# Mutating a nanobody against a RelE/ParE family toxin

The target is a type II toxin-antitoxin system RelE/ParE family toxin from Verrucomicrobiota.

Target sequence: MDRRLVWTEKASGDIEATVRYIARRDPGAAARMGLGIYDRAQILLTQPEAGTILDEQRDGGWRKLIFRRWKIVYAIRGDAVIVGRVWPAAMGEADMQTPL

Starting nanobody: EVQLVESGGGLVQAGGSLRLFCAASGFTVGDYPIAWLRQAPGKRREWVALIFFLDFSVYADSVKDRFTISRDNAKNTVSLQMNSLKPEDTAIYFCARSGFGGLKLWGQGTQVTVSS

The predicted pose of the binder on its target:
Amino acid sequence: MDRRLVWTEKASGDIEATVRYIARRDPGAAARMGLGIYDRAQILLTQPEAGTILDEQRDGGWRKLIFRRWKIVYAIRGDAVIVGRVWPAAMGEADMQTPL
Amino acid sequence: EVQLVESGGGLVQAGGSLRLFCAASGFTVGDYPIAWLRQAPGKRREWVALIFFLDFSVYADSVKDRFTISRDNAKNTVSLQMNSLKPEDTAIYFCARSGFGGLKLWGQGTQVTVSS
Repeated sequence: MDRRLVWTEKASGDIEATVRYIARRDPGAAARMGLGIYDRAQILLTQPEAGTILDEQRDGGWRKLIFRRWKIVYAIRGDAVIVGRVWPAAMGEADMQTPL
Repeated sequence: EVQLVESGGGLVQAGGSLRLFCAASGFTVGDYPIAWLRQAPGKRREWVALIFFLDFSVYADSVKDRFTISRDNAKNTVSLQMNSLKPEDTAIYFCARSGFGGLKLWGQGTQVTVSS
């Protein structure tokens, strides 16, 4: 069987927080953004190395895939691609340090 | 085979309620964002509601507080509870799953007709 895309609880919560924030003012834009993040991550099923290596997370083997102003932070673990975080590109390094 | 099938449509009087169902086969509904959209005669298809994989949902302003999208993982279905129906809710309702480049997997639709 081909690769699986696995969303951690933290990554799923990151998407929910982003979508909920946007939806307060523009529910359609919120829906498009959430779908866009999910759609962008689907590329990793066929191109798991599409993202760049994340320097501040070298020990974990983390990579980032950019979507608009968000980082989709993921790692390759066997037959799974694990999305660990989805957060704003302008957000500080502390949020990228939170473990899975 | 990956498939979505809508059901539950029908004729209902204004102010009434109706529950639509979207049955999925070939994939697990809990793993994908699932949307409901609708298309009224002579109009463009419009988004109605979207549910994410943590049961978080978002609604178009036109249906907010009247419609509720929910997921039943045991039955592998997504449903749309429609309350306080209005004649302008008359449309063919589609469910759709996300895929590469947007909403790519669609059902055939189920007709909802709201009479005054």

All structures and outcomes here are computed predictions, and none has been checked by experiment.

## D55G

What happens when the nanobody's CDR2 aspartate becomes glycine?

Prediction: Modelled binding is about the same, so the starting design remains the incumbent, the best so far. D55 has no stable partner, whereas G55 makes a backbone hydrogen bond to target E16. Binder F52 and L54 also engage E16, but binder F100 loses its backbone bond to target D39.

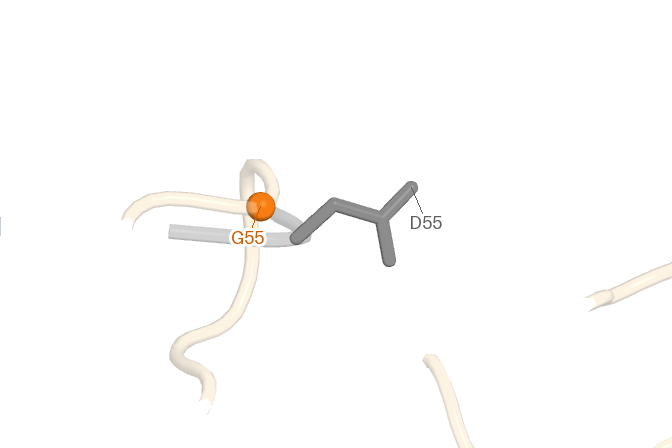
D55G appears with the old side chain gray and the new residue orange; target residues, otherwise blue, are too distant to draw. Each close-up shows one of several predicted models, with close polar atoms joined by dashes; some don't hold up in repeat predictions, and the text doesn't count them.

## F56A

Can alanine replace this CDR2 phenylalanine?

Prediction: The candidate is predicted to bind more weakly. The ring lies against target E16, V19 and R20, while alanine reaches only E16, probably leaving that helical surface less covered. Binder F100 also loses its bond to target D39.

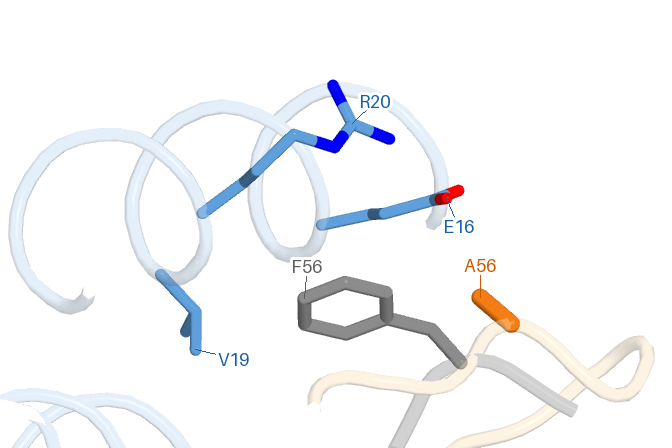
F56A is shown with target E16, V19 and R20.

## G101R

How does arginine fare in place of this CDR3 glycine?

Prediction: Expected binding hardly changes, and the incumbent stays. Arginine keeps glycine's backbone hydrogen bond to target D39 but adds no salt bridge despite the opposite charges. Binder F100's bond to that aspartate disappears.

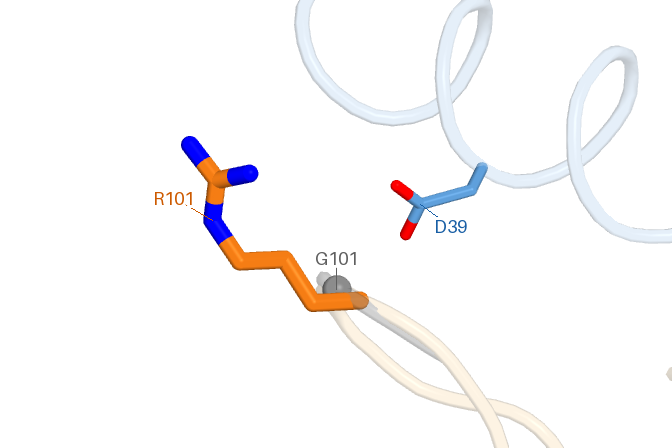
G101R is shown beside target D39.

## G101Y

What about tyrosine at the same position?

Prediction: By the model, it is about as likely to bind, and glycine stays. Y101 only grazes target D39, but binder G102 takes up a backbone hydrogen bond there, which may compensate.

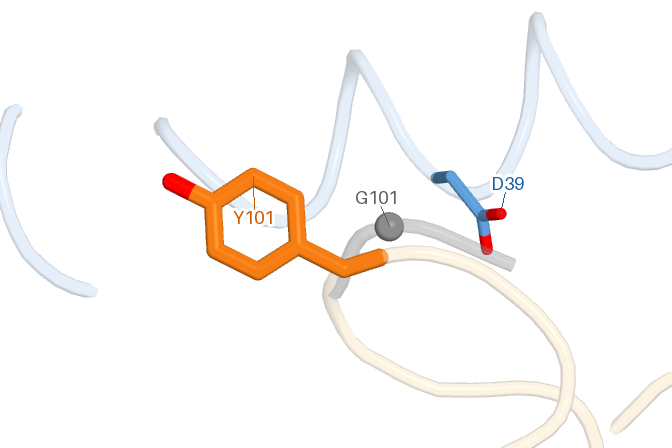
G101Y is shown beside target D39.

## F52Q

What follows from exchanging this CDR2 ring for a polar amide?

Prediction: The model makes binding far less likely. F52 rests on target V19 and G34, and with glutamine the nanobody cannot be placed reliably. Because glycine has no side chain, G34 plausibly leaves a hollow that suits a flat, nonpolar ring.

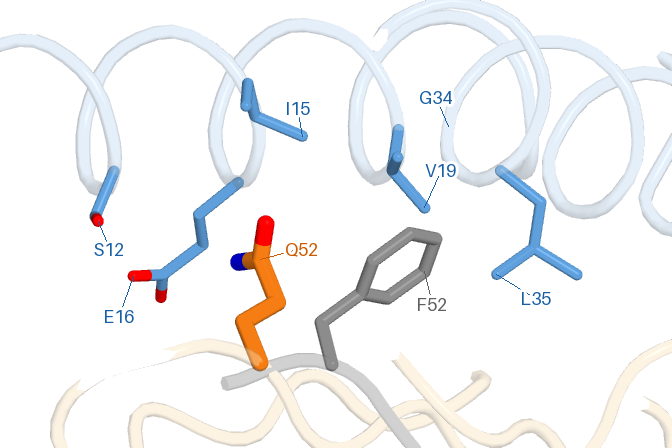
F52Q is shown among target residues including V19 and G34.

## F56G

What if CDR2 position 56 has no side chain?

Prediction: Weaker binding is expected. Glycine forms a backbone hydrogen bond to target E16, which binder F52 now touches too. These gains apparently cannot replace the ring's contact with target V19 and R20.

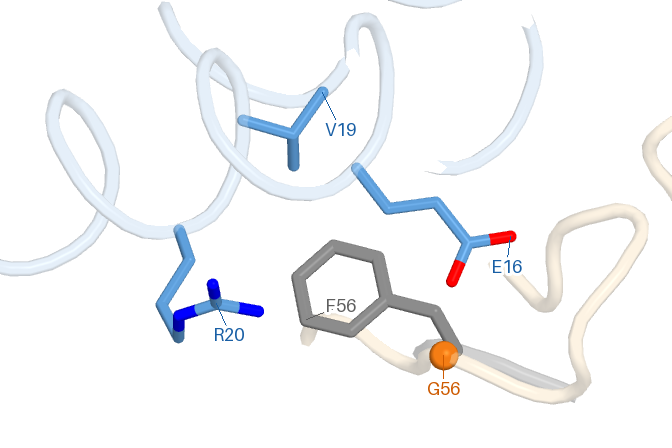
F56G is shown with target E16, V19 and R20.

## P33S/V58F

How do serine in CDR1 and phenylalanine in CDR2 fare together?

Prediction: This candidate is much less likely to bind, by the model. In the incumbent, P33 sits against target L35 and Y38, and V58 against target P27. No dependable arrangement emerges for the candidate, and neither mutation can be blamed alone.

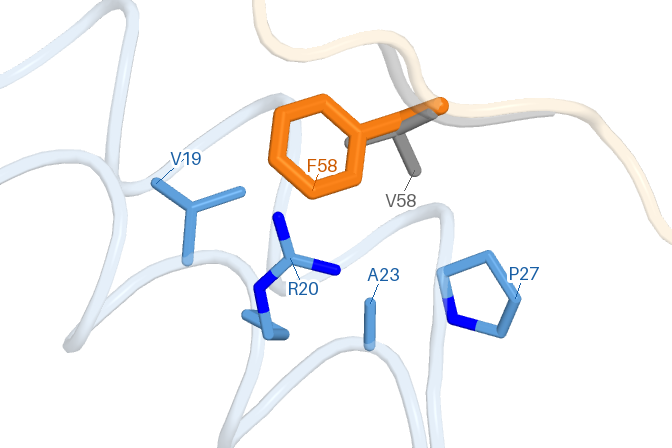
V58F is overlaid on the incumbent's pose near target V19, R20, A23 and P27.

## F56L/G102S

What comes of pairing leucine in CDR2 with serine in CDR3?

Prediction: The pair is predicted to bind more weakly. Leucine holds target E16 and V19 but misses R20. Binder position 102 loses its faint touch on target D39, and binder F100 its bond there. Every replacement of F56 gives up target R20, suggesting a shared cause, although serine may contribute here.

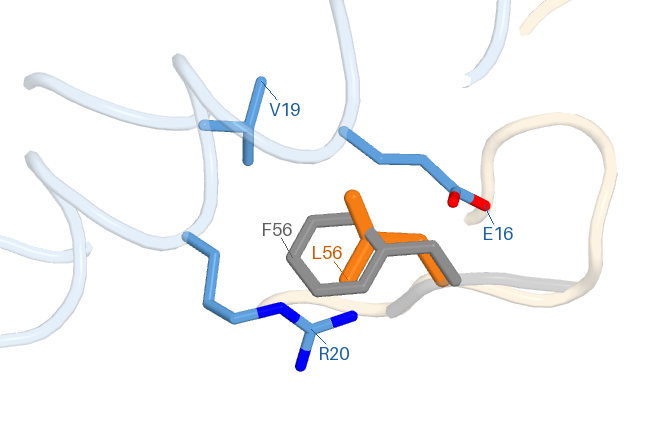
F56L is shown with target E16, V19 and R20.

## L54W

What does tryptophan do in place of this CDR2 leucine?

Prediction: Tighter binding is predicted, and this candidate becomes the incumbent. Either residue lies against target S12. The broader ring may cover more surface, but the contacts alone do not explain the gain.

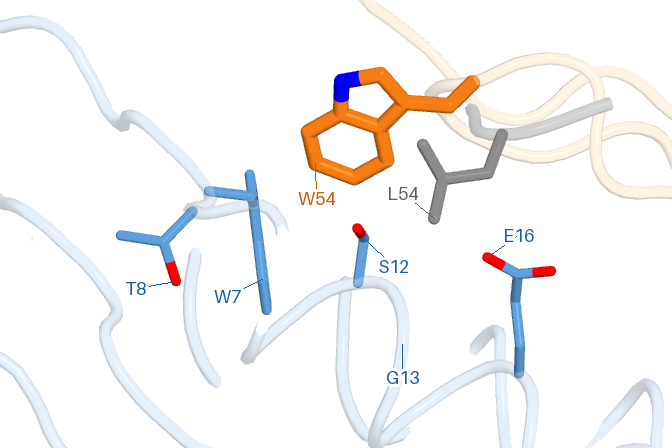
L54W is shown with target W7, T8, S12, G13 and E16.

## F53L/W54L

What if CDR2 position 54 reverts to leucine while its neighbour also becomes leucine?

Prediction: The candidate is predicted to bind more tightly and takes over as incumbent. L53 keeps phenylalanine's contacts with target W7 and Y38 but drops I15, while L54 extends beyond target S12 to E9 and E16. The backbones of binder L53, L54 and F56 now hydrogen-bond to target E16, and binder F52 leans on it. Binder D31 and S98 let go of target Y38, and binder D61 of target P27.

Only F53L now separates this design from the start, so it accounts for the net gain. The smaller side chain may let the loop settle around target E16.

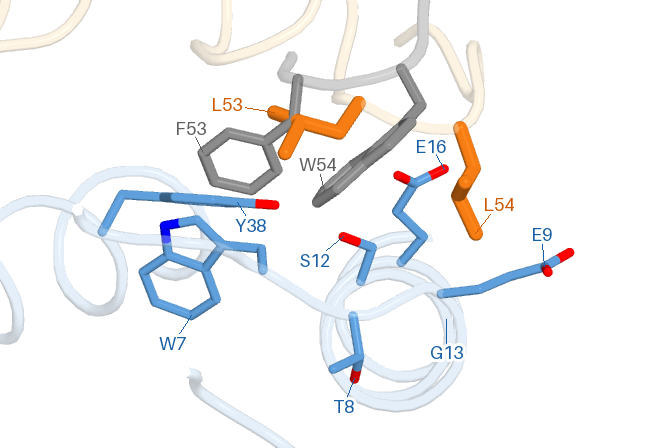
F53L/W54L is shown among target residues including W7, E9, S12, E16 and Y38.

## P33M

Can methionine stand in for the CDR1 proline?

Prediction: Computed binding is far weaker. Methionine retains target L35 and Y38 and adds G34. Binder F52 trades target Y38 for I15, binder S98 gains target Y38, and binder G102 loses its backbone bond to target D39. These shifts do not clearly explain so large a drop; proline's compact, rigid ring may be what matters.

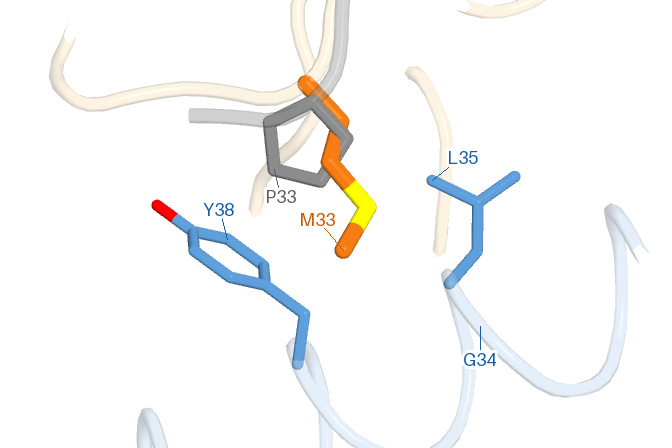
P33M is shown with target G34, L35 and Y38.

## G99R

What does a positive charge do at this CDR3 position?

Prediction: The modelled chance of binding holds roughly level, so the mutation is not kept. Glycine skims target D39, and arginine merely skims D39 and Q42, without a salt bridge. Binder G102's backbone bond to target D39 is lost.

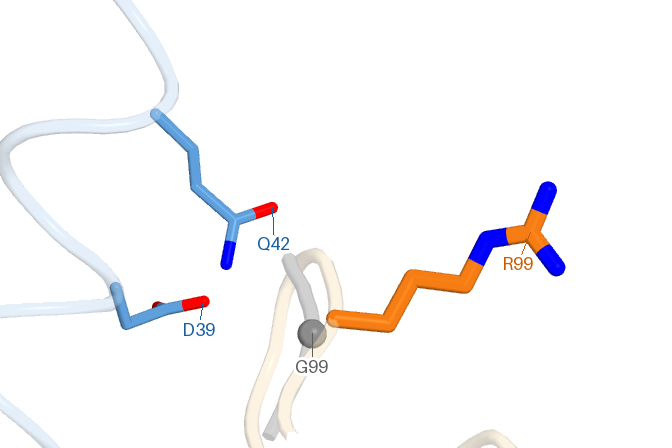
G99R is shown with target D39 and Q42.

## V58W/S98L

How do larger nonpolar residues in CDR2 and CDR3 fare together?

Prediction: The candidate is about as likely to bind, by the model, and the incumbent stands. W58 spreads from target A31 to P27 and G28, while framework W47 of the binder leaves those residues for target R32 and L35. L98 meets target Y38, D39 and Q42, where serine made little contact, and binder D55 gains a backbone bond to target E16. Gains and losses may cancel.

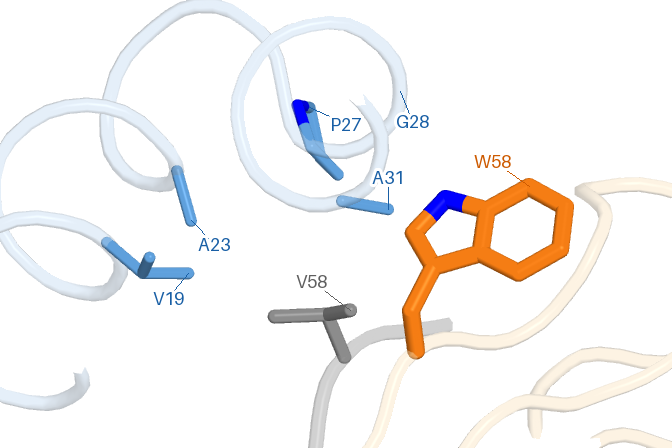
V58W is shown with target V19, A23, P27, G28 and A31.

## P33V/L53Y

What results from valine in CDR1 with tyrosine in CDR2?

Prediction: Binding becomes far less likely in the model. The incumbent's P33 and L53 share target Y38, and also touch target L35 and W7 respectively. The candidate has no trustworthy placement, so either mutation, or both, could be responsible.

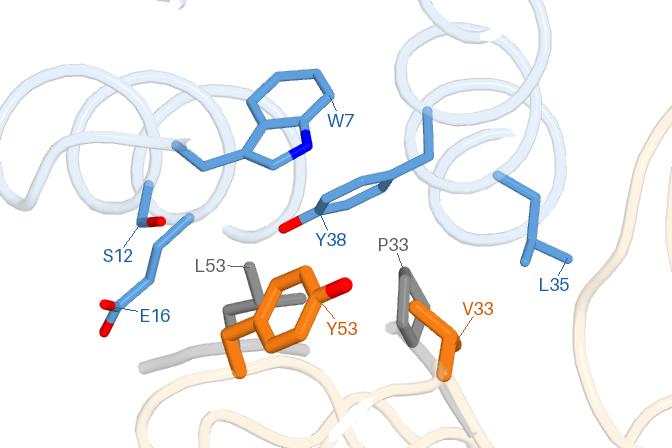
P33V/L53Y is shown with target W7, S12, E16, L35 and Y38.

## L50F

How does an aromatic ring compare with this CDR2 leucine?

Prediction: Much weaker binding is expected. Phenylalanine still touches target A31 and L35, but binder L54 loses target E9, binder F56 its bond to target E16, and binder L103 its contact with target L35. The extra bulk may push the surfaces out of register.

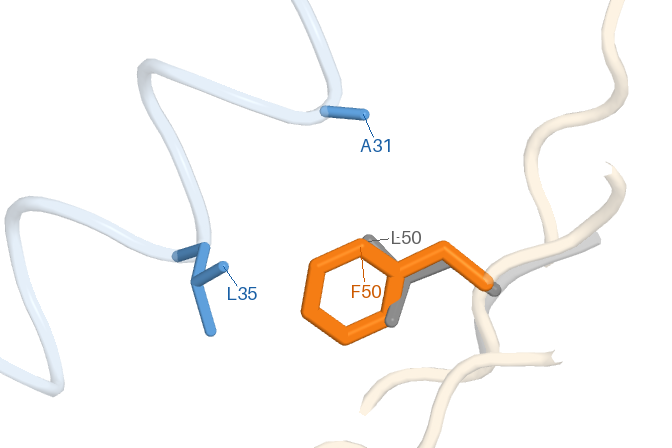
L50F is shown with target A31 and L35.

## P33W/Y59E

What about tryptophan in CDR1 with glutamate in CDR2?

Prediction: By the model, this pair is far less likely to bind. P33 fits against target L35 and Y38, whereas Y59 only brushes target P27. The new contacts cannot be read with confidence. Losing proline is a plausible cause, given P33M, but glutamate's share is unknown.

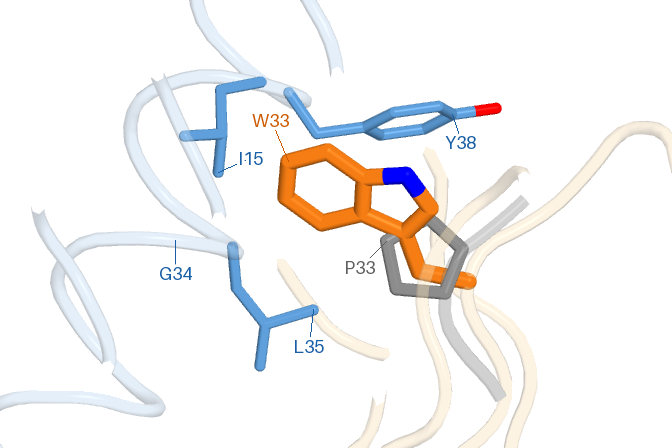
P33W is shown with target I15, G34, L35 and Y38.

## L50G

What happens with glycine at CDR2 position 50?

Prediction: The candidate is predicted to bind far more weakly. Glycine gives up leucine's hold on target A31 and L35. Binder F52, V58 and G99 find new contacts, but binder F52 and L53 release target E16, and binder L54 releases target E9. Together with L50F, this suggests a site suited to a medium-sized nonpolar residue.

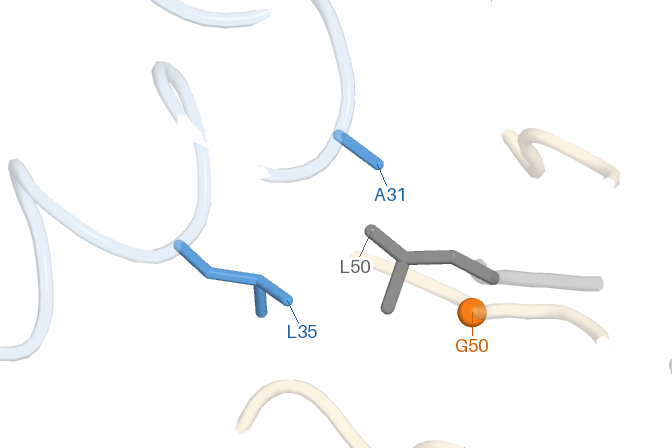
L50G is shown with target A31 and L35.

## S98V

What does valine do in place of this CDR3 serine?

Prediction: It is predicted to bind more tightly and becomes the incumbent. Serine scarcely reaches target L35 and D39, whereas valine nestles against target Y38, D39 and Q42, probably filling a gap with its methyl groups. Leucine reached the same residues without a net gain, but it came with V58W, so the two cannot be compared directly.

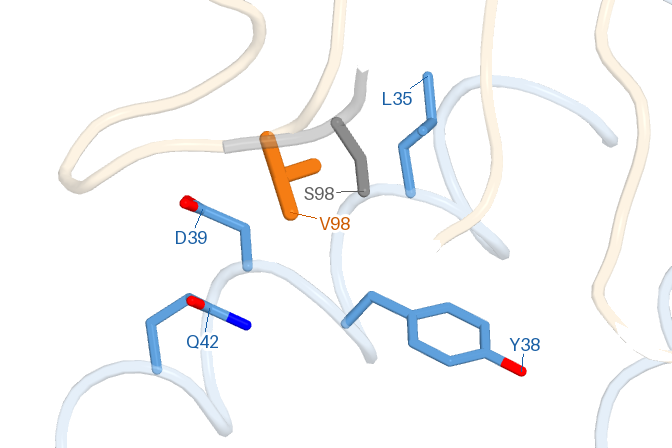
S98V is shown with target L35, Y38, D39 and Q42.

## F53L/S98V and what the target wants

The best design overall carries F53L/S98V. It is far more likely to bind than the start, by the model, and its interface is predicted with confidence.

Final nanobody: EVQLVESGGGLVQAGGSLRLFCAASGFTVGDYPIAWLRQAPGKRREWVALIFLLDFSVYADSVKDRFTISRDNAKNTVSLQMNSLKPEDTAIYFCARVGFGGLKLWGQGTQVTVSS

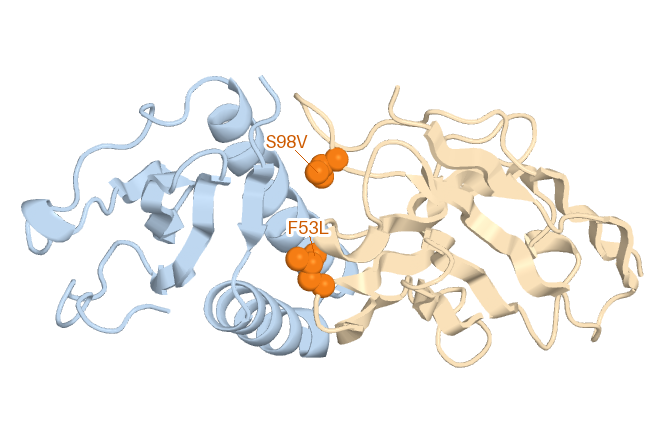
The whole complex shows the target in pale blue and the binder in pale orange, with binder L53 and V98 as orange spheres.

The predictions favor nonpolar side chains of well-matched size along the target's helical face. On the binder, that means proline at 33 and leucine at 50 around target L35, and phenylalanines at 52 and 56 around target V19. It also means leucine at 53 against target W7 and Y38, and valine at 98 against target Y38, D39 and Q42. Binder position 54 accepts leucine or, alongside F53, tryptophan.

The favored hydrogen bonds come from the binder's backbone, with CDR2 engaging target E16 and CDR3 engaging target D39. Adding arginine near that aspartate brings no predicted benefit.

The predictions argue against replacing binder P33, making L50 aromatic or removing its side chain, making F52 polar, and shrinking F56. Extra contacts alone do not ensure a better prediction, so each mutation is best judged together with what it displaces.